Student: The target is a cyanobacterial TIGR03792 family protein: MTVVWASTPVNAEATRNPQPSMVIEWLKFRVEPAQRDRYLAVDDEIWTSALESYPGFLDKTTWLDPNHDDEVIFVIAWATREQWKAIPEADLEQINQRFDAALGFDYEMLESREFNVPAK

The starting nanobody is: QVQLVESGGGMVQPGGSLRLSCAASGFKSRVFFLSWVRRAPGKGPEWVSDILWSSDQTWYADSVKGRFTISRDNAKNTLYLQMNSLKPEDTALYYCARSLSMNVVGAGHWGQGTQVTVSS

Structure prediction before any mutation:
């Protein structure tokens, strides 16, 4: 039996705050150094292009640590956490399948972090 | 094809412990989260905990922090949830889930669930 739920309501604390804050999705990946340029190109073509079409997407920036040539950091800004988490999992699966097929090599996610950006 | 099978549920008194298991198979990618999600009688799904498959990074809902521990055994392709200091409000059907985003209840792949009942 497969159970599928609609988008999750925000937690009670978020509901009591009438001004949801911007959030940052921070992701760190490990990619073979020789493949890193191709990884970034395919990511931009597939993941970034897809995410740009969703409500709440604000920006995606890439950081490269000069001391770690096998790492890539993505910094993705969302207008609200609710909008970020409202992306259907089926959509994410479809995008990821296209990405993995186009990429053609293995990579790893090393870290996933979330940051609130205080209003001011 | 991703397959997830939960086990280890049962009846236990308040203050007791249980260890849930989730046998997982069929992953093509190493970039995803494994999660525990629970559904109490008459309530919607509630996210409990995530683990990033390719690292030791873990997350917990506030309601279970300090009492529950998520872990995995890569050799056995098994996800675990060690539940200690159980309370009646932990009574729920517990699902193992795979998703491409953390802290969500709309996972793309689910098990059938295992019942945990905490009562005197």

All structures here are modelled, and every effect on binding is a prediction.

The first round is R30Y/R98Y/G106N. Binder R30 and R98 form salt bridges with target E108 and E93, while G106 grazes target W5 and E89. Would you expect this to destabilise the complex?

Tutor: Yes, likely severely, so the starting design remains the current lead. No reliable pose emerges. Losing both salt bridges is a plausible cause.

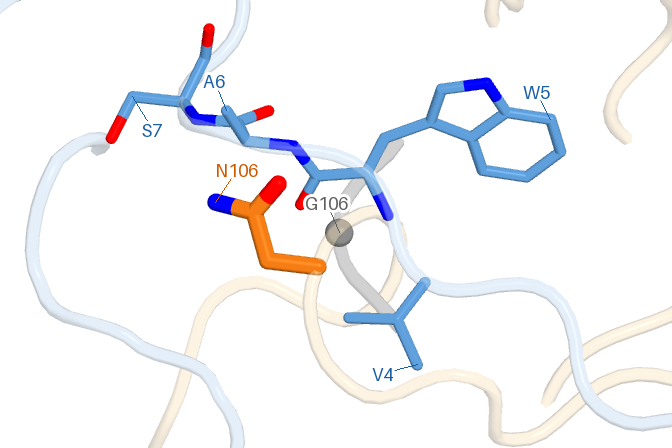
G106N overlaid on the earlier pose near target V4, W5, A6 and S7, with old in gray, new in orange and target in blue. Throughout, dashed lines are the polar contacts of just the one model drawn; some don't hold up in repeat predictions, and the text doesn't count them.

Student: Is L52I/S101Q worth it? L52 rests against target M109 and E111, and S101 hydrogen-bonds to target K85.

Tutor: Probably, yes. A large gain in binding is predicted, and both substitutions carry forward. I52 keeps the same partners. Q101 keeps the K85 bond, adds one to target W84's backbone and packs against K85 and L92. Glutamine's longer reach may help, though neither change is isolated.

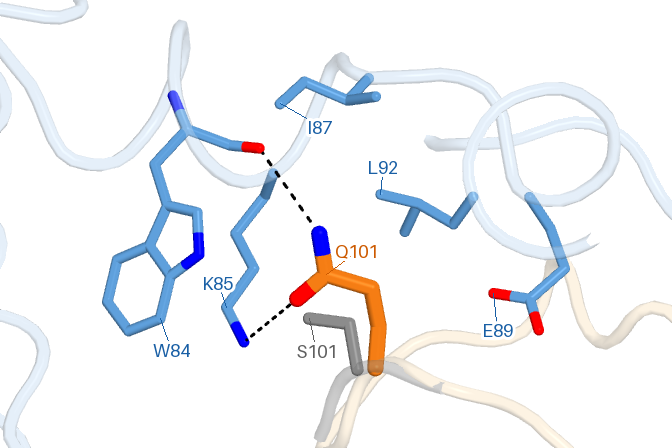
S101Q with target W84, K85 and L92.

Student: Is S55T/V105W/G106E an upgrade over the current lead? S55 bonds to target L110's backbone, while V105 and G106 skim target W5 and E89.

Tutor: No, it's a large predicted downgrade. T55 touches L110 without the bond, W105 and E106 make little contact, and binder R30 loses its salt bridge. A new bond from binder S29 to target N96 apparently cannot compensate.

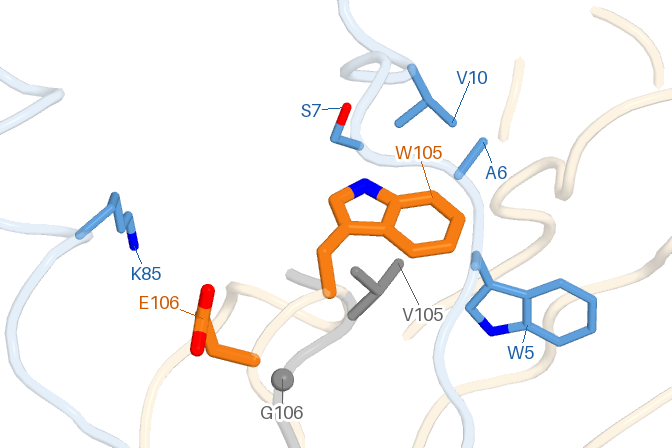
V105W/G106E near target W5, V10 and K85.

Student: A107 and G108 only brush target E89, and A107 also target V3. Would A107T/G108R destabilise the complex?

Tutor: Yes, it likely would. Both new residues still hardly reach E89, and the arginine forms no salt bridge. The contacts don't explain the loss.

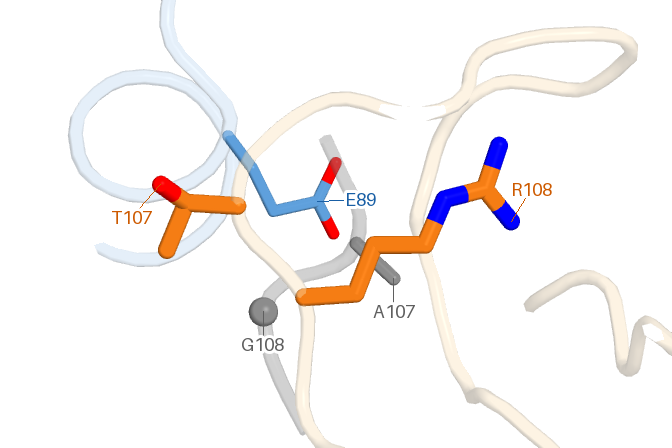
A107T/G108R near target E89, with the old binder overlaid on the new pose.

Student: M102 bonds through its backbone to target K85. Is M102R worth making?

Tutor: Probably. Binding is predicted to improve, making this the current lead. R102 keeps that bond and adds a salt bridge to target E114, which seems to outweigh repulsion from nearby target R81.

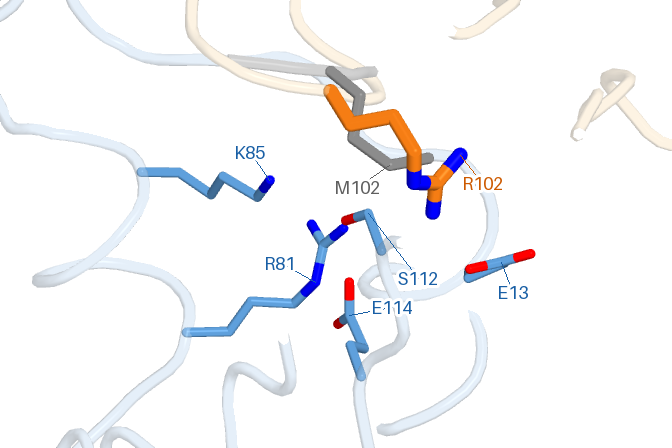
M102R with target R81, K85 and E114.

Student: Is S99N/Q101I/R102E an upgrade? S99 grazes target E89, Q101 contacts target W84 and L92, and R102 pairs with target E114.

Tutor: No, it's a steep predicted downgrade, with no dependable pose. Isoleucine's side chain cannot hydrogen-bond, and glutamate could repel E114, so either may contribute.

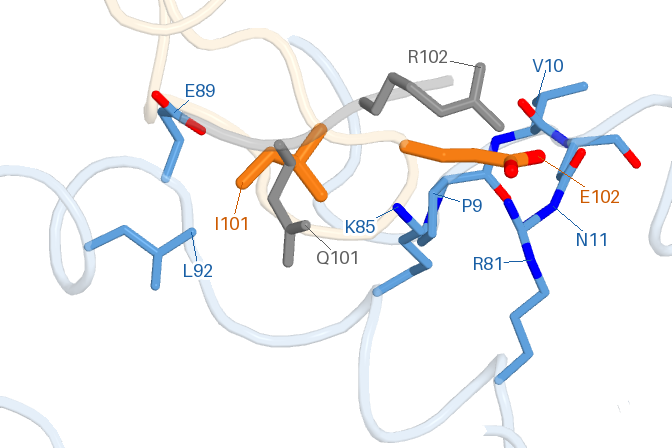
Q101I/R102E overlaid on the earlier pose near target R81, K85, E89 and L92.

Student: F33 lies against target M109 and S112, while G106 and G108 make only glancing contacts around target E89. Would F33N/G106D/G108Y destabilise the complex?

Tutor: Yes, likely by a lot. Binder D106 bonds to target E89's backbone and Y108 meets target A90 and E93, but N33 scarcely reaches M109. Losing the aromatic packing probably outweighs those gains.

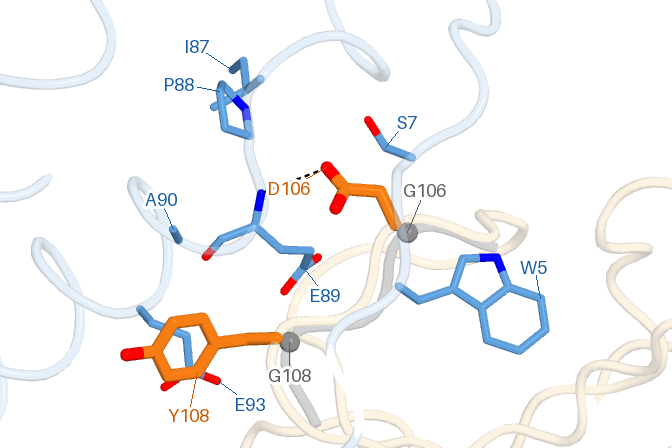
G106D/G108Y with target E89, A90 and E93.

Student: F32 has no steady contact, and G106 skims target W5 and E89. Is F32Y/G106N worth it?

Tutor: Not for binding. Little change is expected, so the current lead stays. Y32 bonds to target E93 and N96, N106 remains peripheral, and binder V104 loses its packing against target K85. These effects may cancel.

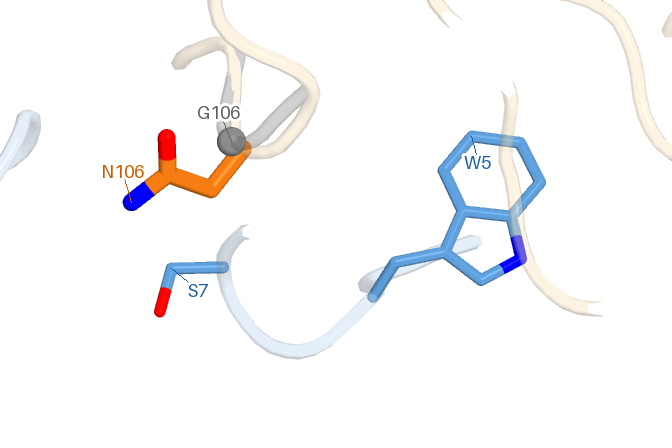
G106N near target W5 and S7.

Student: Is S54M/R102H an upgrade? S54 touches target E108 and bonds to target M109's backbone, and R102 has its E114 salt bridge.

Tutor: No, it's a predicted downgrade. M54 loses the hydrogen bond, and H102 keeps only its backbone bond to target K85. Either lost polar contact could be responsible.

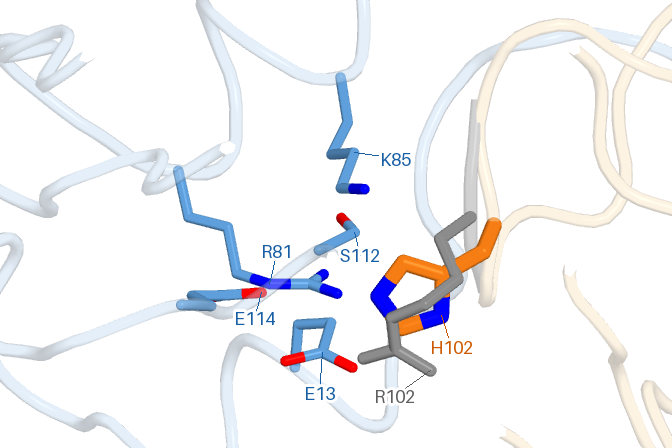
R102H with target R81, K85 and E114.

Student: Would S54V/S55T destabilise the complex? These serines bond to the backbone of target M109 and L110.

Tutor: Yes, a large destabilisation is likely. T55 keeps its bond, but V54 has no hydroxyl and only packs against target E108. That points to position 54, although two branched side chains might also strain the loop.

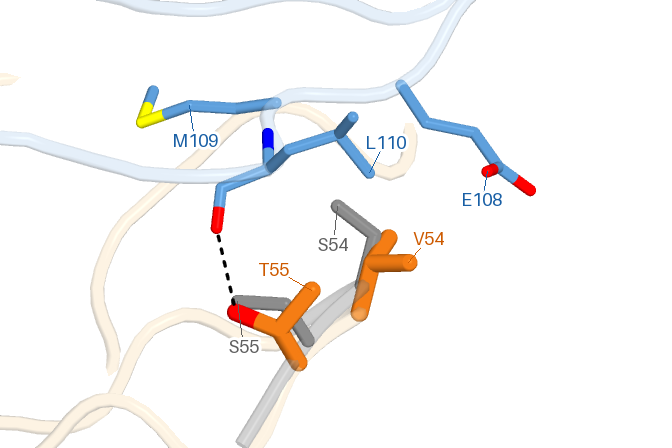
S54V/S55T along target E108, M109 and L110.

Student: I52 sits against target M109 and E111. Is I52T worth trying?

Tutor: Probably not; binding is predicted to fall. T52 hardly contacts M109, and binder S54 loses its backbone partner. A larger hydrophobic side chain seems to keep CDR2 seated on this target strand.

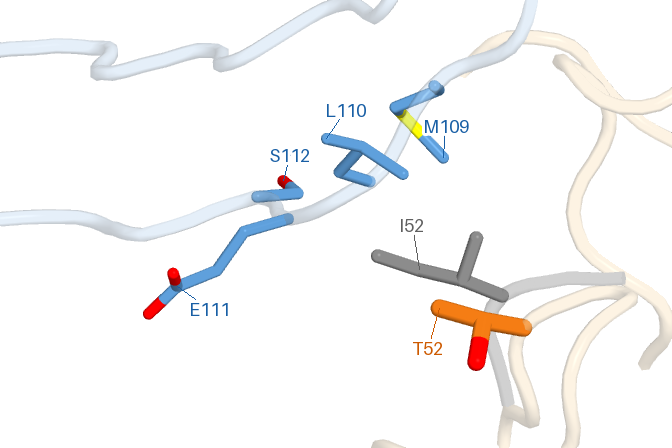
I52T beside target M109 through S112.

Student: Is V31N/F32Y/W53Y an upgrade? V31 contacts target Y107, E108 and M109, while F32 and W53 have no steady partners.

Tutor: Yes, it's a predicted upgrade, and all three join the current lead. N31 packs against target F29 and Y107 and bonds to N96 and Y107. Y32 also bonds to N96, Y53 stays free, and binder K28 gains a salt bridge to target D106. The added polar contacts may help, but no single substitution can take credit.

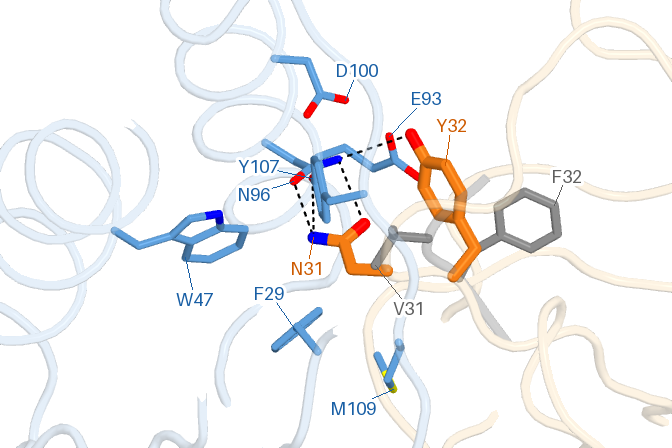
V31N/F32Y with target F29, N96 and Y107.

Student: Q57 bonds to target S112's backbone, and R102 engages target K85, S112 and E114. Would Q57H/R102H destabilise the complex?

Tutor: Yes, likely greatly. The pose shifts, H57 loses contact, and H102 ends up among target E25, W47, L51, I76 and L92. The original polar contacts probably help position the binder.

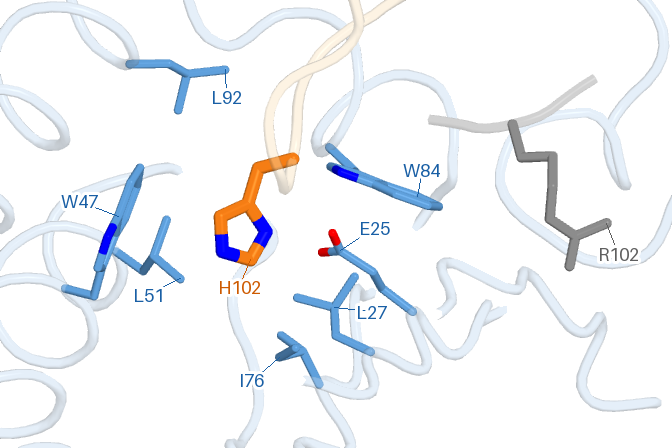
R102H near target E25, W47 and L92, with the old binder overlaid on the new pose.

Student: Is F33L/S54T/V104L worth it? F33 contacts target M109 and S112, S54 bonds to M109's backbone, and V104 leans on target K85.

Tutor: Probably not; predicted binding falls sharply. The pose shifts, L33 loses S112, T54 loses the bond, and L104 only grazes target E89. Similar chemistry is apparently not enough when the shapes differ.

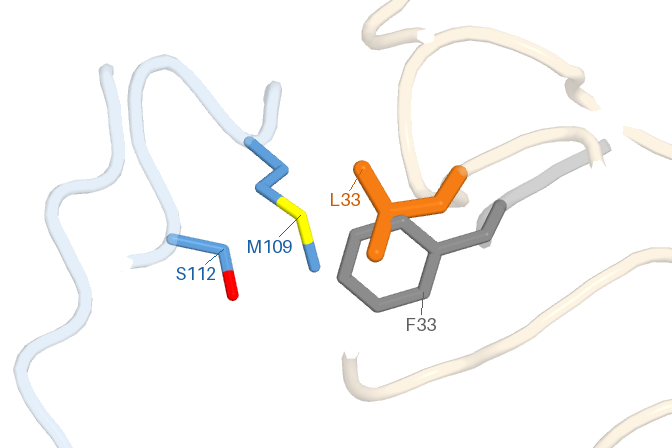
F33L with target M109 and S112.

Student: Is S55G/G106N/G108A an upgrade? S55 bonds to target L110's backbone, both glycines brush target E89, and G108 also brushes E93.

Tutor: Yes, it's an expected upgrade and becomes the current lead. G55 gives up its contact, but N106 and A108 pack against target E89 and E93, and binder R30 trades target D100 for E108. A closer fit along the helix may repay the lost bond.

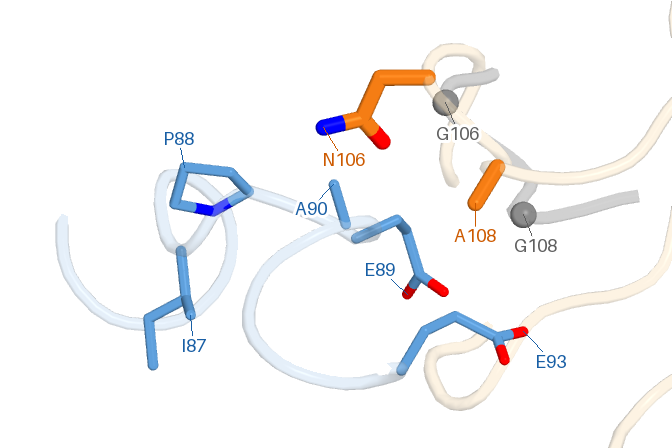
G106N/G108A with target E89, A90 and E93.

Student: Would Q101R/N103G/N106D destabilise the complex? Q101 engages target W84, K85, E89 and L92, N103 skims target R81, and N106 rests on E89.

Tutor: No, stability likely stays about the same, and the current lead is kept. R101 adds a salt bridge to E89 and bonds to the backbone of target W84, K85 and I87. Binder D106 bonds to E89's backbone, while G103 makes no steady contact. Stripping water from the new charges may offset the gains.

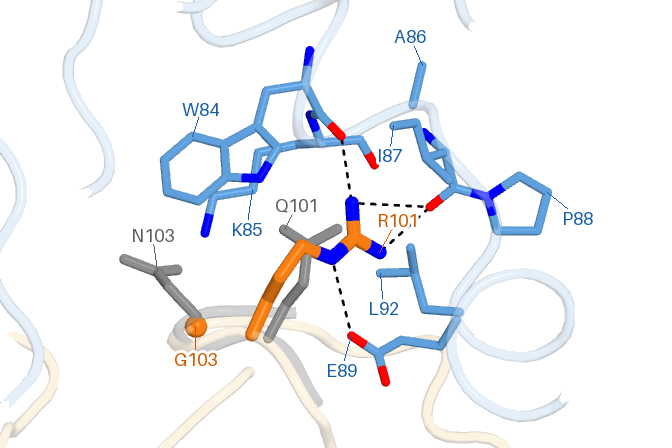
Q101R/N103G with target W84, K85, I87 and E89.

Student: Is K28T/Q101R/N106D worth it? K28 pairs with target D106, and binder Q101 and N106 have the contacts I just described.

Tutor: Not for binding; no real change is expected, so none carries forward. The extra bonds at positions 101 and 106 recur, while T28 loses the salt bridge. That bridge may be dispensable, or its loss compensated.

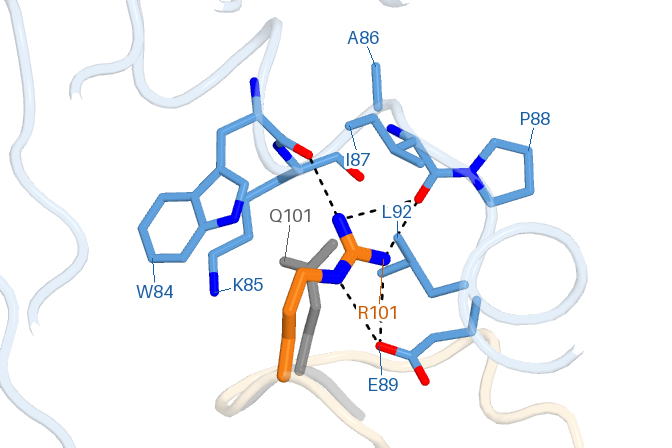
Q101R with target W84, K85, I87 and E89.

Student: Is R30K/Y53L/R98E an upgrade? R30 pairs with target E108 and bonds backbone to backbone with M109, Y53 touches E108, and R98 pairs with target E93.

Tutor: No, it's a predicted downgrade. The pose shifts, K30 pairs with target D106, and L53 and E98 lose contact. Reversing the charge facing E93 is a plausible cause, though it is not isolated.

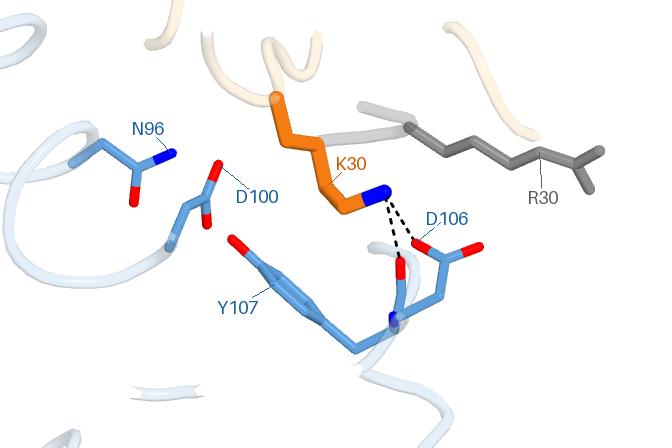
R30K near target N96, D100, D106 and Y107, with the old binder overlaid on the new pose.

Student: Which design comes out best?

Tutor: The current lead, V31N/F32Y/L52I/W53Y/S55G/S101Q/M102R/G106N/G108A. It has a confidently modelled interface and is predicted to bind far better than the start: QVQLVESGGGMVQPGGSLRLSCAASGFKSRNYFLSWVRRAPGKGPEWVSDIIYSGDQTWYADSVKGRFTISRDNAKNTLYLQMNSLKPEDTALYYCARSLQRNVVNAAHWGQGTQVTVSS

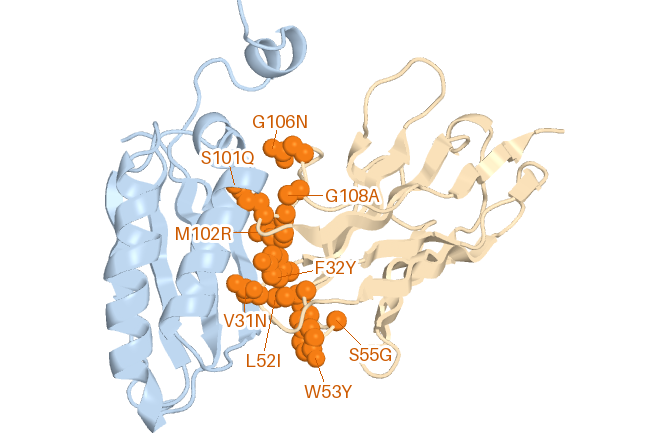
The final complex, with the target pale blue, the binder pale orange and the changed side chains as orange spheres.

Student: What does this target want from a binder?

Tutor: Along the target strand from E108 to S112, the predictions favor aromatic F33 and hydrophobic I52 for packing, with S54 and Q57 as polar side chains able to reach the backbone. Binder position 55 can do without its bond.

Around the target's helices, they favor hydrogen bonding from binder N31, Y32 and Q101, hydrophobic packing from L100, and compact N106 and A108. They also favor arginines at binder 30, 98 and 102, near target E108, E93 and E114, although R102 bonds to target S112 instead of E114 in the best design.

They disfavor threonine at 52, acidic residues at 98 or 102, histidine at 102, smaller residues at 33 and bulkier ones at 54. Only M102R and I52T appear alone, so the other preferences are inferred from grouped substitutions and modelled contacts.